Side-chain swaps in a minibinder against UPF0145 protein AN964_25015

The binder covered a sheet of strands on UPF0145 protein AN964_25015, along with an adjoining loop and some helical surface. The strands presented aromatic, aliphatic and acidic side chains, and the helical part added arginine, asparagine, glutamine and methionine. All structures and outcomes here were computed, and none was measured.

Target sequence: MIVVTTENISGYKIVEVKGPVFGLIVRSRGLGGDIAAGLKSLVGGEIKQYTAMLEDSRKEALDRMIINANQMGANAIIMMRFDSGEIGKNMSEIVAYGTAVVVEQLQ

Starting binder, 69 residues: DEDDEEAAKHPEDEVPRSEVLKFLQRMERKVKGIKKSHVDKVMELVAKGKKEVNAQVALNKLEAVFLNQ

Here is the predicted structure of the unmutated complex.
Amino acid sequence: MIVVTTENISGYKIVEVKGPVFGLIVRSRGLGGDIAAGLKSLVGGEIKQYTAMLEDSRKEALDRMIINANQMGANAIIMMRFDSGEIGKNMSEIVAYGTAVVVEQLQ
Amino acid sequence: DEDDEEAAKHPEDEVPRSEVLKFLQRMERKVKGIKKSHVDKVMELVAKGKKEVNAQVALNKLEAVFLNQ
Repeated sequence: MIVVTTENISGYKIVEVKGPVFGLIVRSRGLGGDIAAGLKSLVGGEIKQYTAMLEDSRKEALDRMIINANQMGANAIIMMRFDSGEIGKNMSEIVAYGTAVVVEQLQ
Repeated sequence: DEDDEEAAKHPEDEVPRSEVLKFLQRMERKVKGIKKSHVDKVMELVAKGKKEVNAQVALNKLEAVFLNQ
């Protein structure tokens, strides 16, 4: 599965557009609260552990999106974006979205 | 029931249905190809007359709506 943030893929042509595709994850702030409680004694470690949690969530959202694009019969995702926000008082959602397409390598 | 199984895994993920609607409307504004009919379909599938819904189940339904288009 080719995943790009651009509209086109160098060396490939788009032969079919399948439509919008998502990978969506909810993370509870209660889990984040447990991590923060552990980090109160570690000044420099707080940033790295929070960063690692965000990277894991983005990886999971991306993986879900790739699975979904495969089910649509796509072999590539273009214009891929991440987004995040709050849902409810204690949760964050992580969004990976893009356009699922079929590409062929240029001869 | 797969939705009930997913909800039982994360009972703390219950949110007011209005929060899910707000999220879906944000996706409608940001993502080309999402229409109000998709938002309405997801809300119909997840709310089922309930005031609270499981957030991960709702997100799973949004993912699924486009798999069968």

Each trial made one or two swaps in the binder and was ranked against the reference, the best design up to that point. The starting binder was the first reference.

Trial 1 made L59A in the binder's fourth helix, where the leucine lay against target L24, I25 and V26. Predicted affinity decreased sharply. The variant could not be placed reliably on the target. Lost nonpolar contact may have contributed, at least in this sequence background.

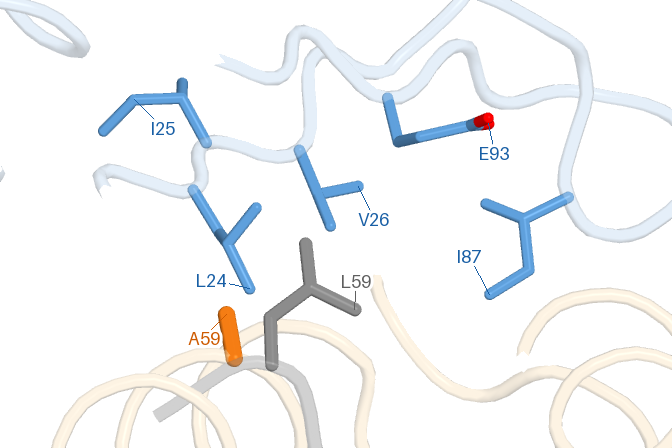
L59A overlaid on the reference pose, with the old side chain gray, the new one orange, and target L24, I25, V26, I87 and E93 blue. Dashes in these pictures mark polar contacts in a single prediction; the text counts only contacts that most of the models share.

Trial 2 was R26Q/F66H. Binder R26, in the second helix, formed salt bridges with target D83 and E93, while F66, in the fourth, rested on target P20 and F22. The variant was predicted to bind far more weakly, and its position was uncertain. It had lost a positive charge and acquired a more polar ring, and either could have been responsible.

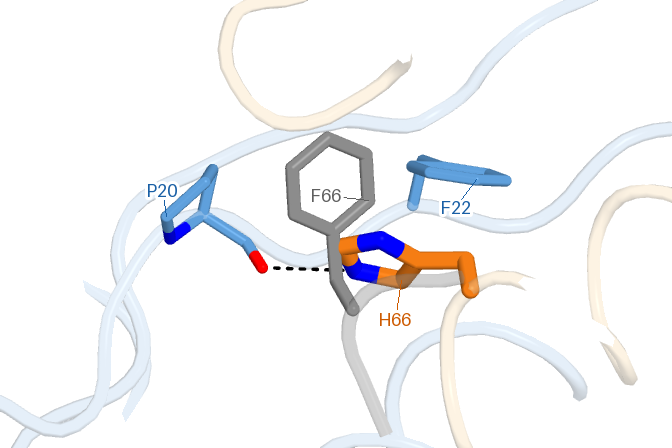
F66H beside target P20 and F22.

In trial 3, E19M replaced a second-helix glutamate that touched target loop residue G88 and hydrogen bonded to its backbone. Predicted affinity was about the same, and the swap was not kept. Methionine still touched G88 without the hydrogen bond, suggesting that the bond was dispensable. Elsewhere, binder E12 reached target S28, while a few other contacts dropped away.

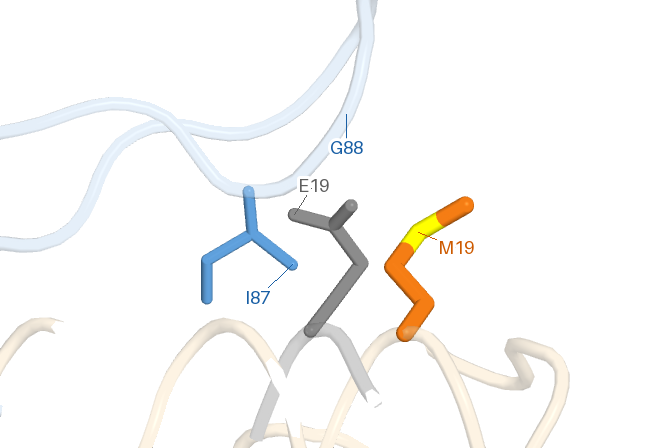
E19M next to target I87 and G88.

Trial 4 made Q56F in the fourth helix, where the glutamine only grazed target L24, V26 and R64. The swap was expected to hurt badly. No dependable complex emerged, so the cause was unclear, though a rigid ring may have been too bulky for a spot that accommodated a flexible polar chain.

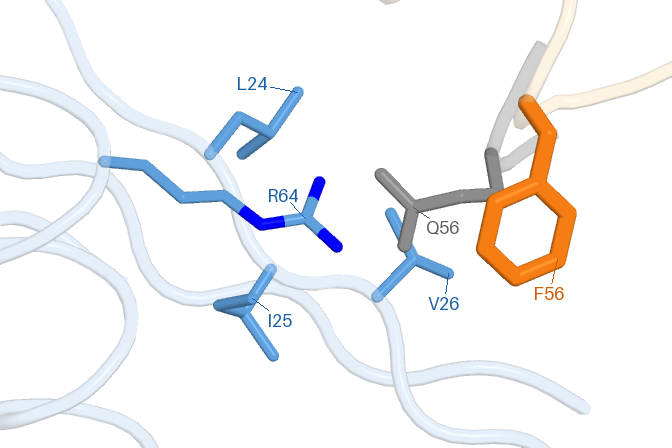
Q56F with target L24, I25, V26 and R64.

Trial 5 changed the second helix with V20E/R26V. Binder V20 made marginal contact with target I87, and R26 paired with target D83 and E93. Predicted affinity decreased steeply, leaving no trustworthy pose. Removing a positive charge and adding a negative one plausibly suited this acidic region poorly, but the two effects were not separated.

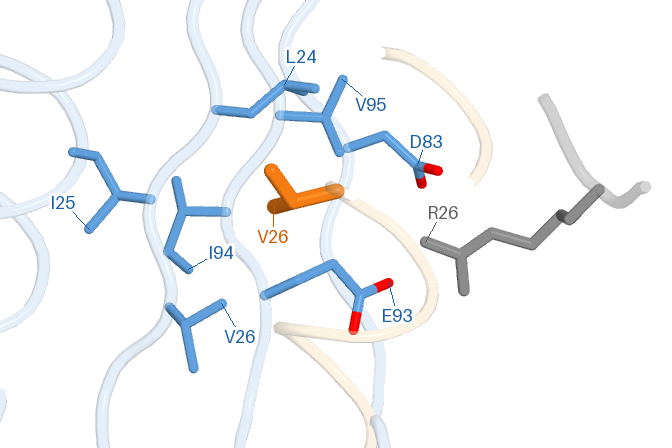
R26V overlaid on the reference pose, with target residues including L24, D83, E93 and V95.

Trial 6 combined L59A/A64R in the fourth helix. Binder L59 touched target L24, I25 and V26, whereas A64 had no consistent partner. The variant was predicted to bind far more tightly and became the reference, carrying both swaps forward. A59 touched only target L24, and the new arginine also lacked a consistent partner.

Elsewhere, binder D3 gained a salt bridge to the target's own R64, and binder M27 reached target L24. Binder R26 gave up target D83 and hydrogen bonded to the backbone of target E86, while binder F23 and L62 lost some packing. The smaller side chain may have let the binder settle differently. Since L59A alone had been expected to hurt, A64R mattered in this combination, although its contacts did not explain how.

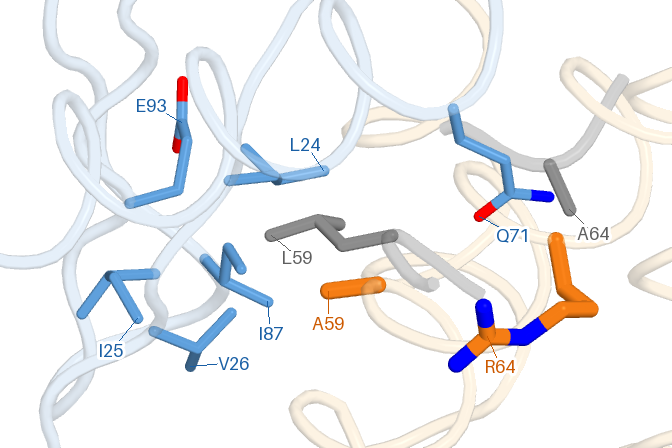
L59A/A64R with target L24, I25, V26, Q71, I87 and E93.

Trial 7 was F23R/A55E. Binder F23, in the second helix, sat against target L24, I87 and E93, and A55, in the fourth, against target I87 and M91. The pair was expected to hurt severely, and no clear binding arrangement was found. Both swaps put charges against largely nonpolar surface, where shedding their water was probably costly, but neither was tested alone.

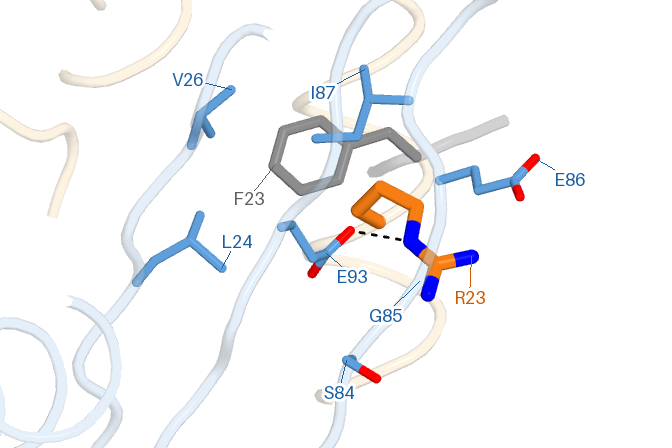
F23R among target residues including L24, V26, I87 and E93.

In trial 8, F66L/L67H altered the end of the fourth helix. Binder F66 covered target P20 and F22, and L67 met target N68 and M72. There was a large decrease in predicted affinity, with no pose reliable enough to read. The loss of aromatic packing, the polar replacement for leucine, or both could have loosened this end of the interface.

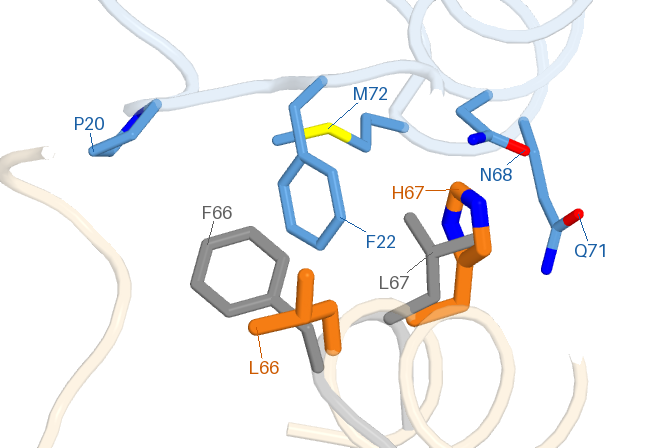
F66L/L67H overlaid on the reference pose, with target P20, F22, N68, Q71 and M72.

Trial 9 made A59I, at the alanine that touched target L24. This variant was predicted to bind much more weakly and had no settled placement. Isoleucine branches close to the backbone, and its bulk may have prevented the close approach that alanine allowed.

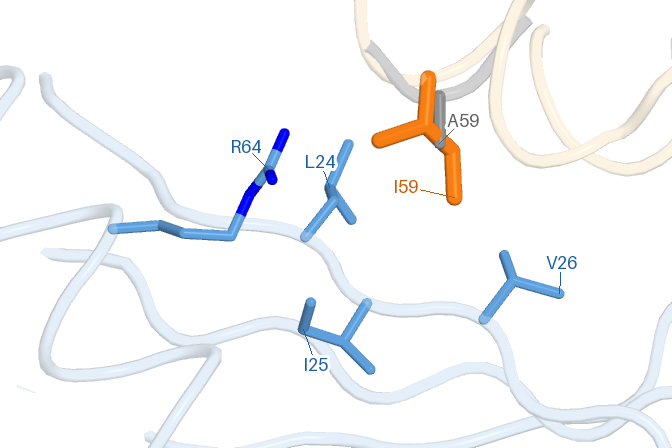
A59I facing target L24, I25, V26 and R64.

Trial 10 made E63I in the fourth helix. The glutamate lay against target F22 and G23, formed a salt bridge with target R64, and hydrogen bonded to target N68 and the L24 backbone. Predicted affinity decreased greatly. Isoleucine retained only the F22 contact, and binder D3 and N60 also lost their links to target R64. A hydrocarbon side chain cannot make those polar bonds, and the glutamate had probably helped organize the surrounding network.

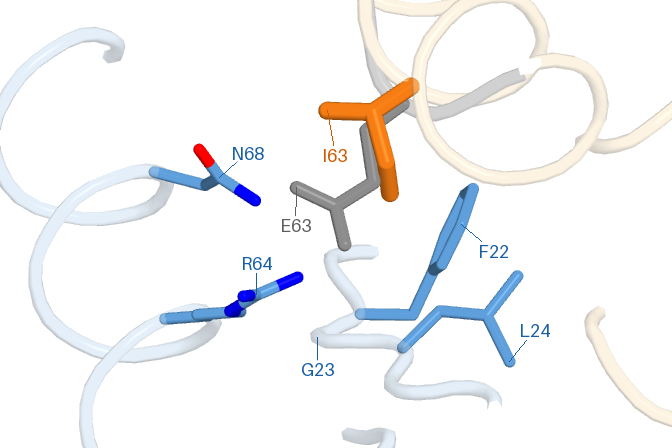
E63I with target F22, G23, L24, R64 and N68.

Trial 11, E19Y/E63L, replaced both the glutamate at target G88 and the one bonded to target L24, R64 and N68. Together the swaps were expected to hurt heavily, and the model gave no convincing complex. Loss of the E63 network was a likely cause in light of trial 10, though the tyrosine could also have contributed.

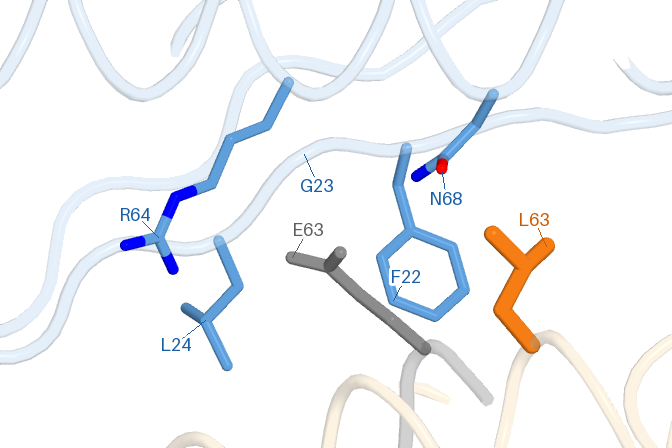
E63L with target F22, G23, L24, R64 and N68.

In trial 12, K32P changed the loop after the second helix, where the lysine only brushed target P20. Predicted affinity increased, and this variant became the reference, with K32P added to L59A/A64R. The proline rested against target Y97. Its ring offered a compact nonpolar surface to the tyrosine, and its restricted backbone may also have steadied the loop.

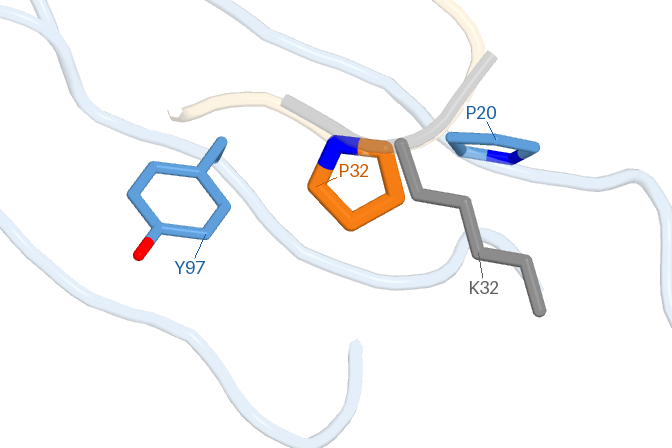
K32P near target P20 and Y97.

Trial 13 made D3E in the first helix, where the aspartate formed a salt bridge with target R64. Predicted affinity was essentially unchanged, so D3 stayed. Glutamate made the same bridge, which suggested that either length of acidic side chain could reach the flexible arginine.

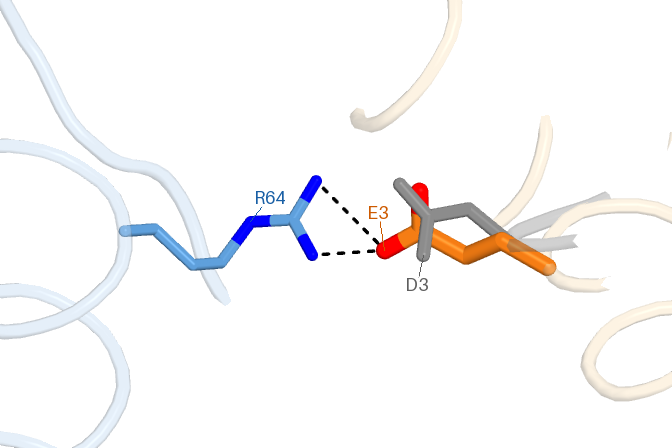
D3E beside target R64.

Trial 14 made A59L, putting the starting residue in place of the alanine on target L24. The variant was predicted to bind far more weakly. Leucine again reached target L24, I25 and V26, and binder V15 regained target I87. However, binder M27 lost target L24 and E93, and binder A55 lost target I87. With A64R and K32P present, the larger residue seemed to gain its own contacts at the expense of the wider fit.

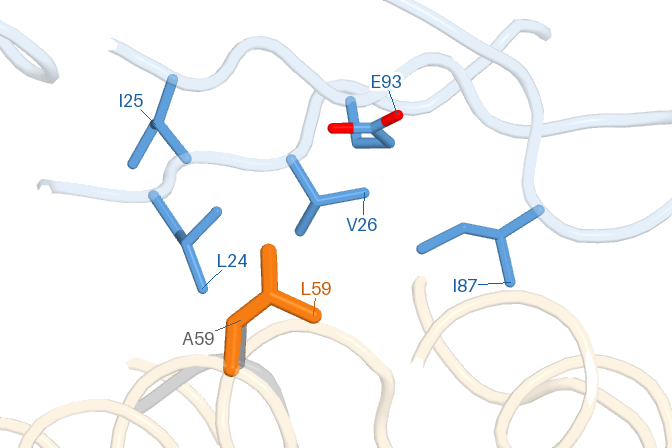
A59L with target L24, I25, V26, I87 and E93.

In trial 15, L67N replaced the leucine lying against target N68 and M72. The swap was expected to hurt. Asparagine hydrogen bonded to N68 but no longer touched M72. A polar bond that had to compete with water was apparently a poor exchange for nonpolar packing.

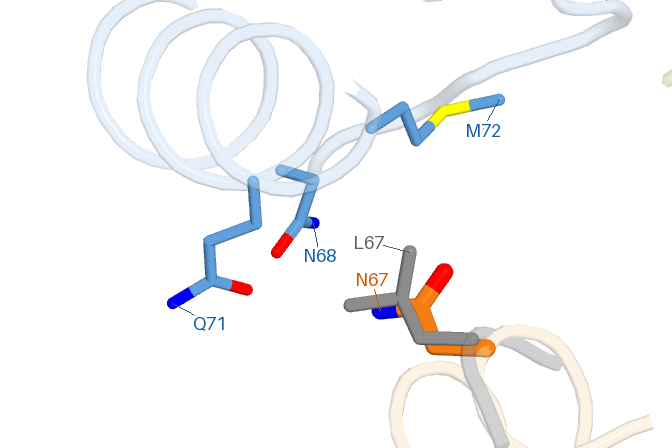
L67N next to target N68, Q71 and M72.

Trial 16 was D13A/E63D. Binder loop residue D13 touched target M91, while E63 engaged target F22, L24, R64 and N68. Predicted affinity decreased. A13 still touched M91, but D63 kept only the hydrogen bond to N68, and binder D3 lost its bridge to target R64, among other shifts. Aspartate was probably too short to reach all of glutamate's partners, although an effect of D13A could not be excluded.

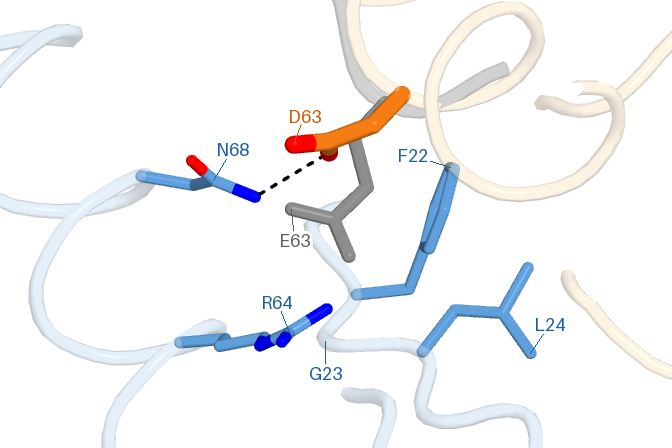
E63D with target F22, G23, L24, R64 and N68.

Trial 17 made R26Y/V31T. Binder R26 touched target G85, bonded to the E86 backbone and paired with E93, and binder loop residue V31 sat on target F22 and Y97. The variant was predicted to bind much more weakly. Tyrosine touched target I87 and E93, with a hydrogen bond replacing the salt bridge, while threonine scarcely reached F22. Binder E19 also left target G88, as binder E12 and D13 bonded to target S28. Lost charge pairing or lost packing on the aromatic rings could each have explained the outcome.

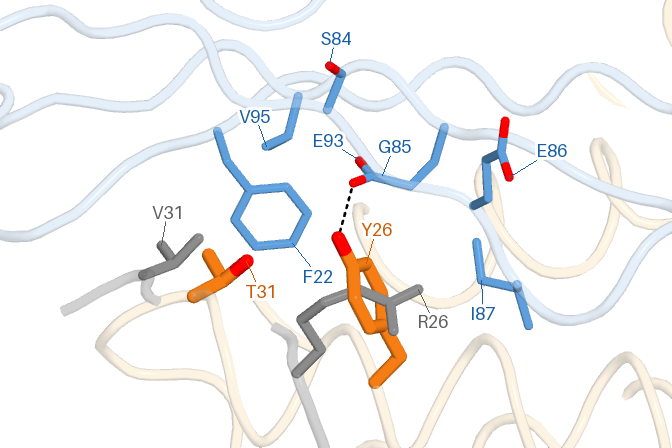
R26Y/V31T with target residues including F22, G85, E86, I87 and E93.

Trial 18 made L67T, at the leucine contacting target N68 and M72. Predicted affinity decreased. Threonine made only glancing contact with target N68 and Q71. Like asparagine, it appeared too small and polar to cover M72, and it is also less favorable than leucine in a helix.

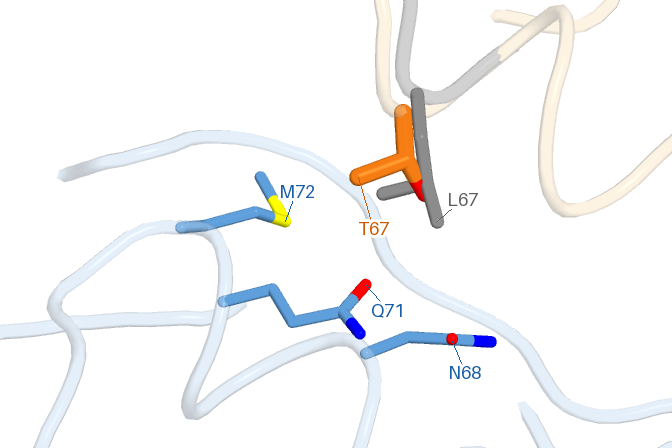
L67T next to target N68, Q71 and M72.

The best design overall was the trial 12 variant, K32P/L59A/A64R relative to the start. It was predicted to bind far more tightly than the starting binder, and its interface was modelled with confidence.

Final binder: DEDDEEAAKHPEDEVPRSEVLKFLQRMERKVPGIKKSHVDKVMELVAKGKKEVNAQVAANKLERVFLNQ

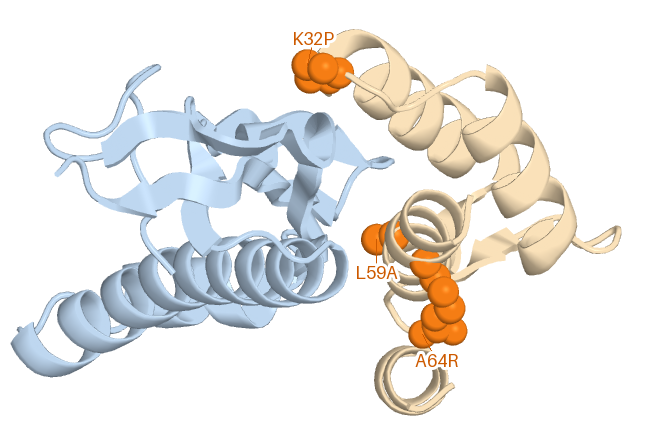
The final complex, with the target pale blue, the binder pale orange, and the side chains changed by K32P/L59A/A64R as orange spheres.

The predictions favored nonpolar cover over the target's strands, supplied by binder F23, M27, V31, A55, L62 and F66 around target F22, L24, I87 and Y97. Support for those positions came from contacts or paired swaps only. Single swaps supported proline at binder position 32, against target Y97, and leucine at 67, against target M72. Alanine was preferred at binder position 59, but only in designs that also had arginine at binder position 64.

Among polar residues, the predictions favored glutamate at binder position 63, with the charge and reach to join target R64, N68 and the L24 backbone. Arginine at binder position 26, near target E93, also looked worth keeping, though it was only replaced in pairs. Binder position 3 tolerated either acid, and 19 tolerated methionine. The changes to avoid were a nonpolar residue at 63, a small polar one at 67, phenylalanine at 56, added bulk at 59 alongside A64R, and probably new charges facing the target's nonpolar surface.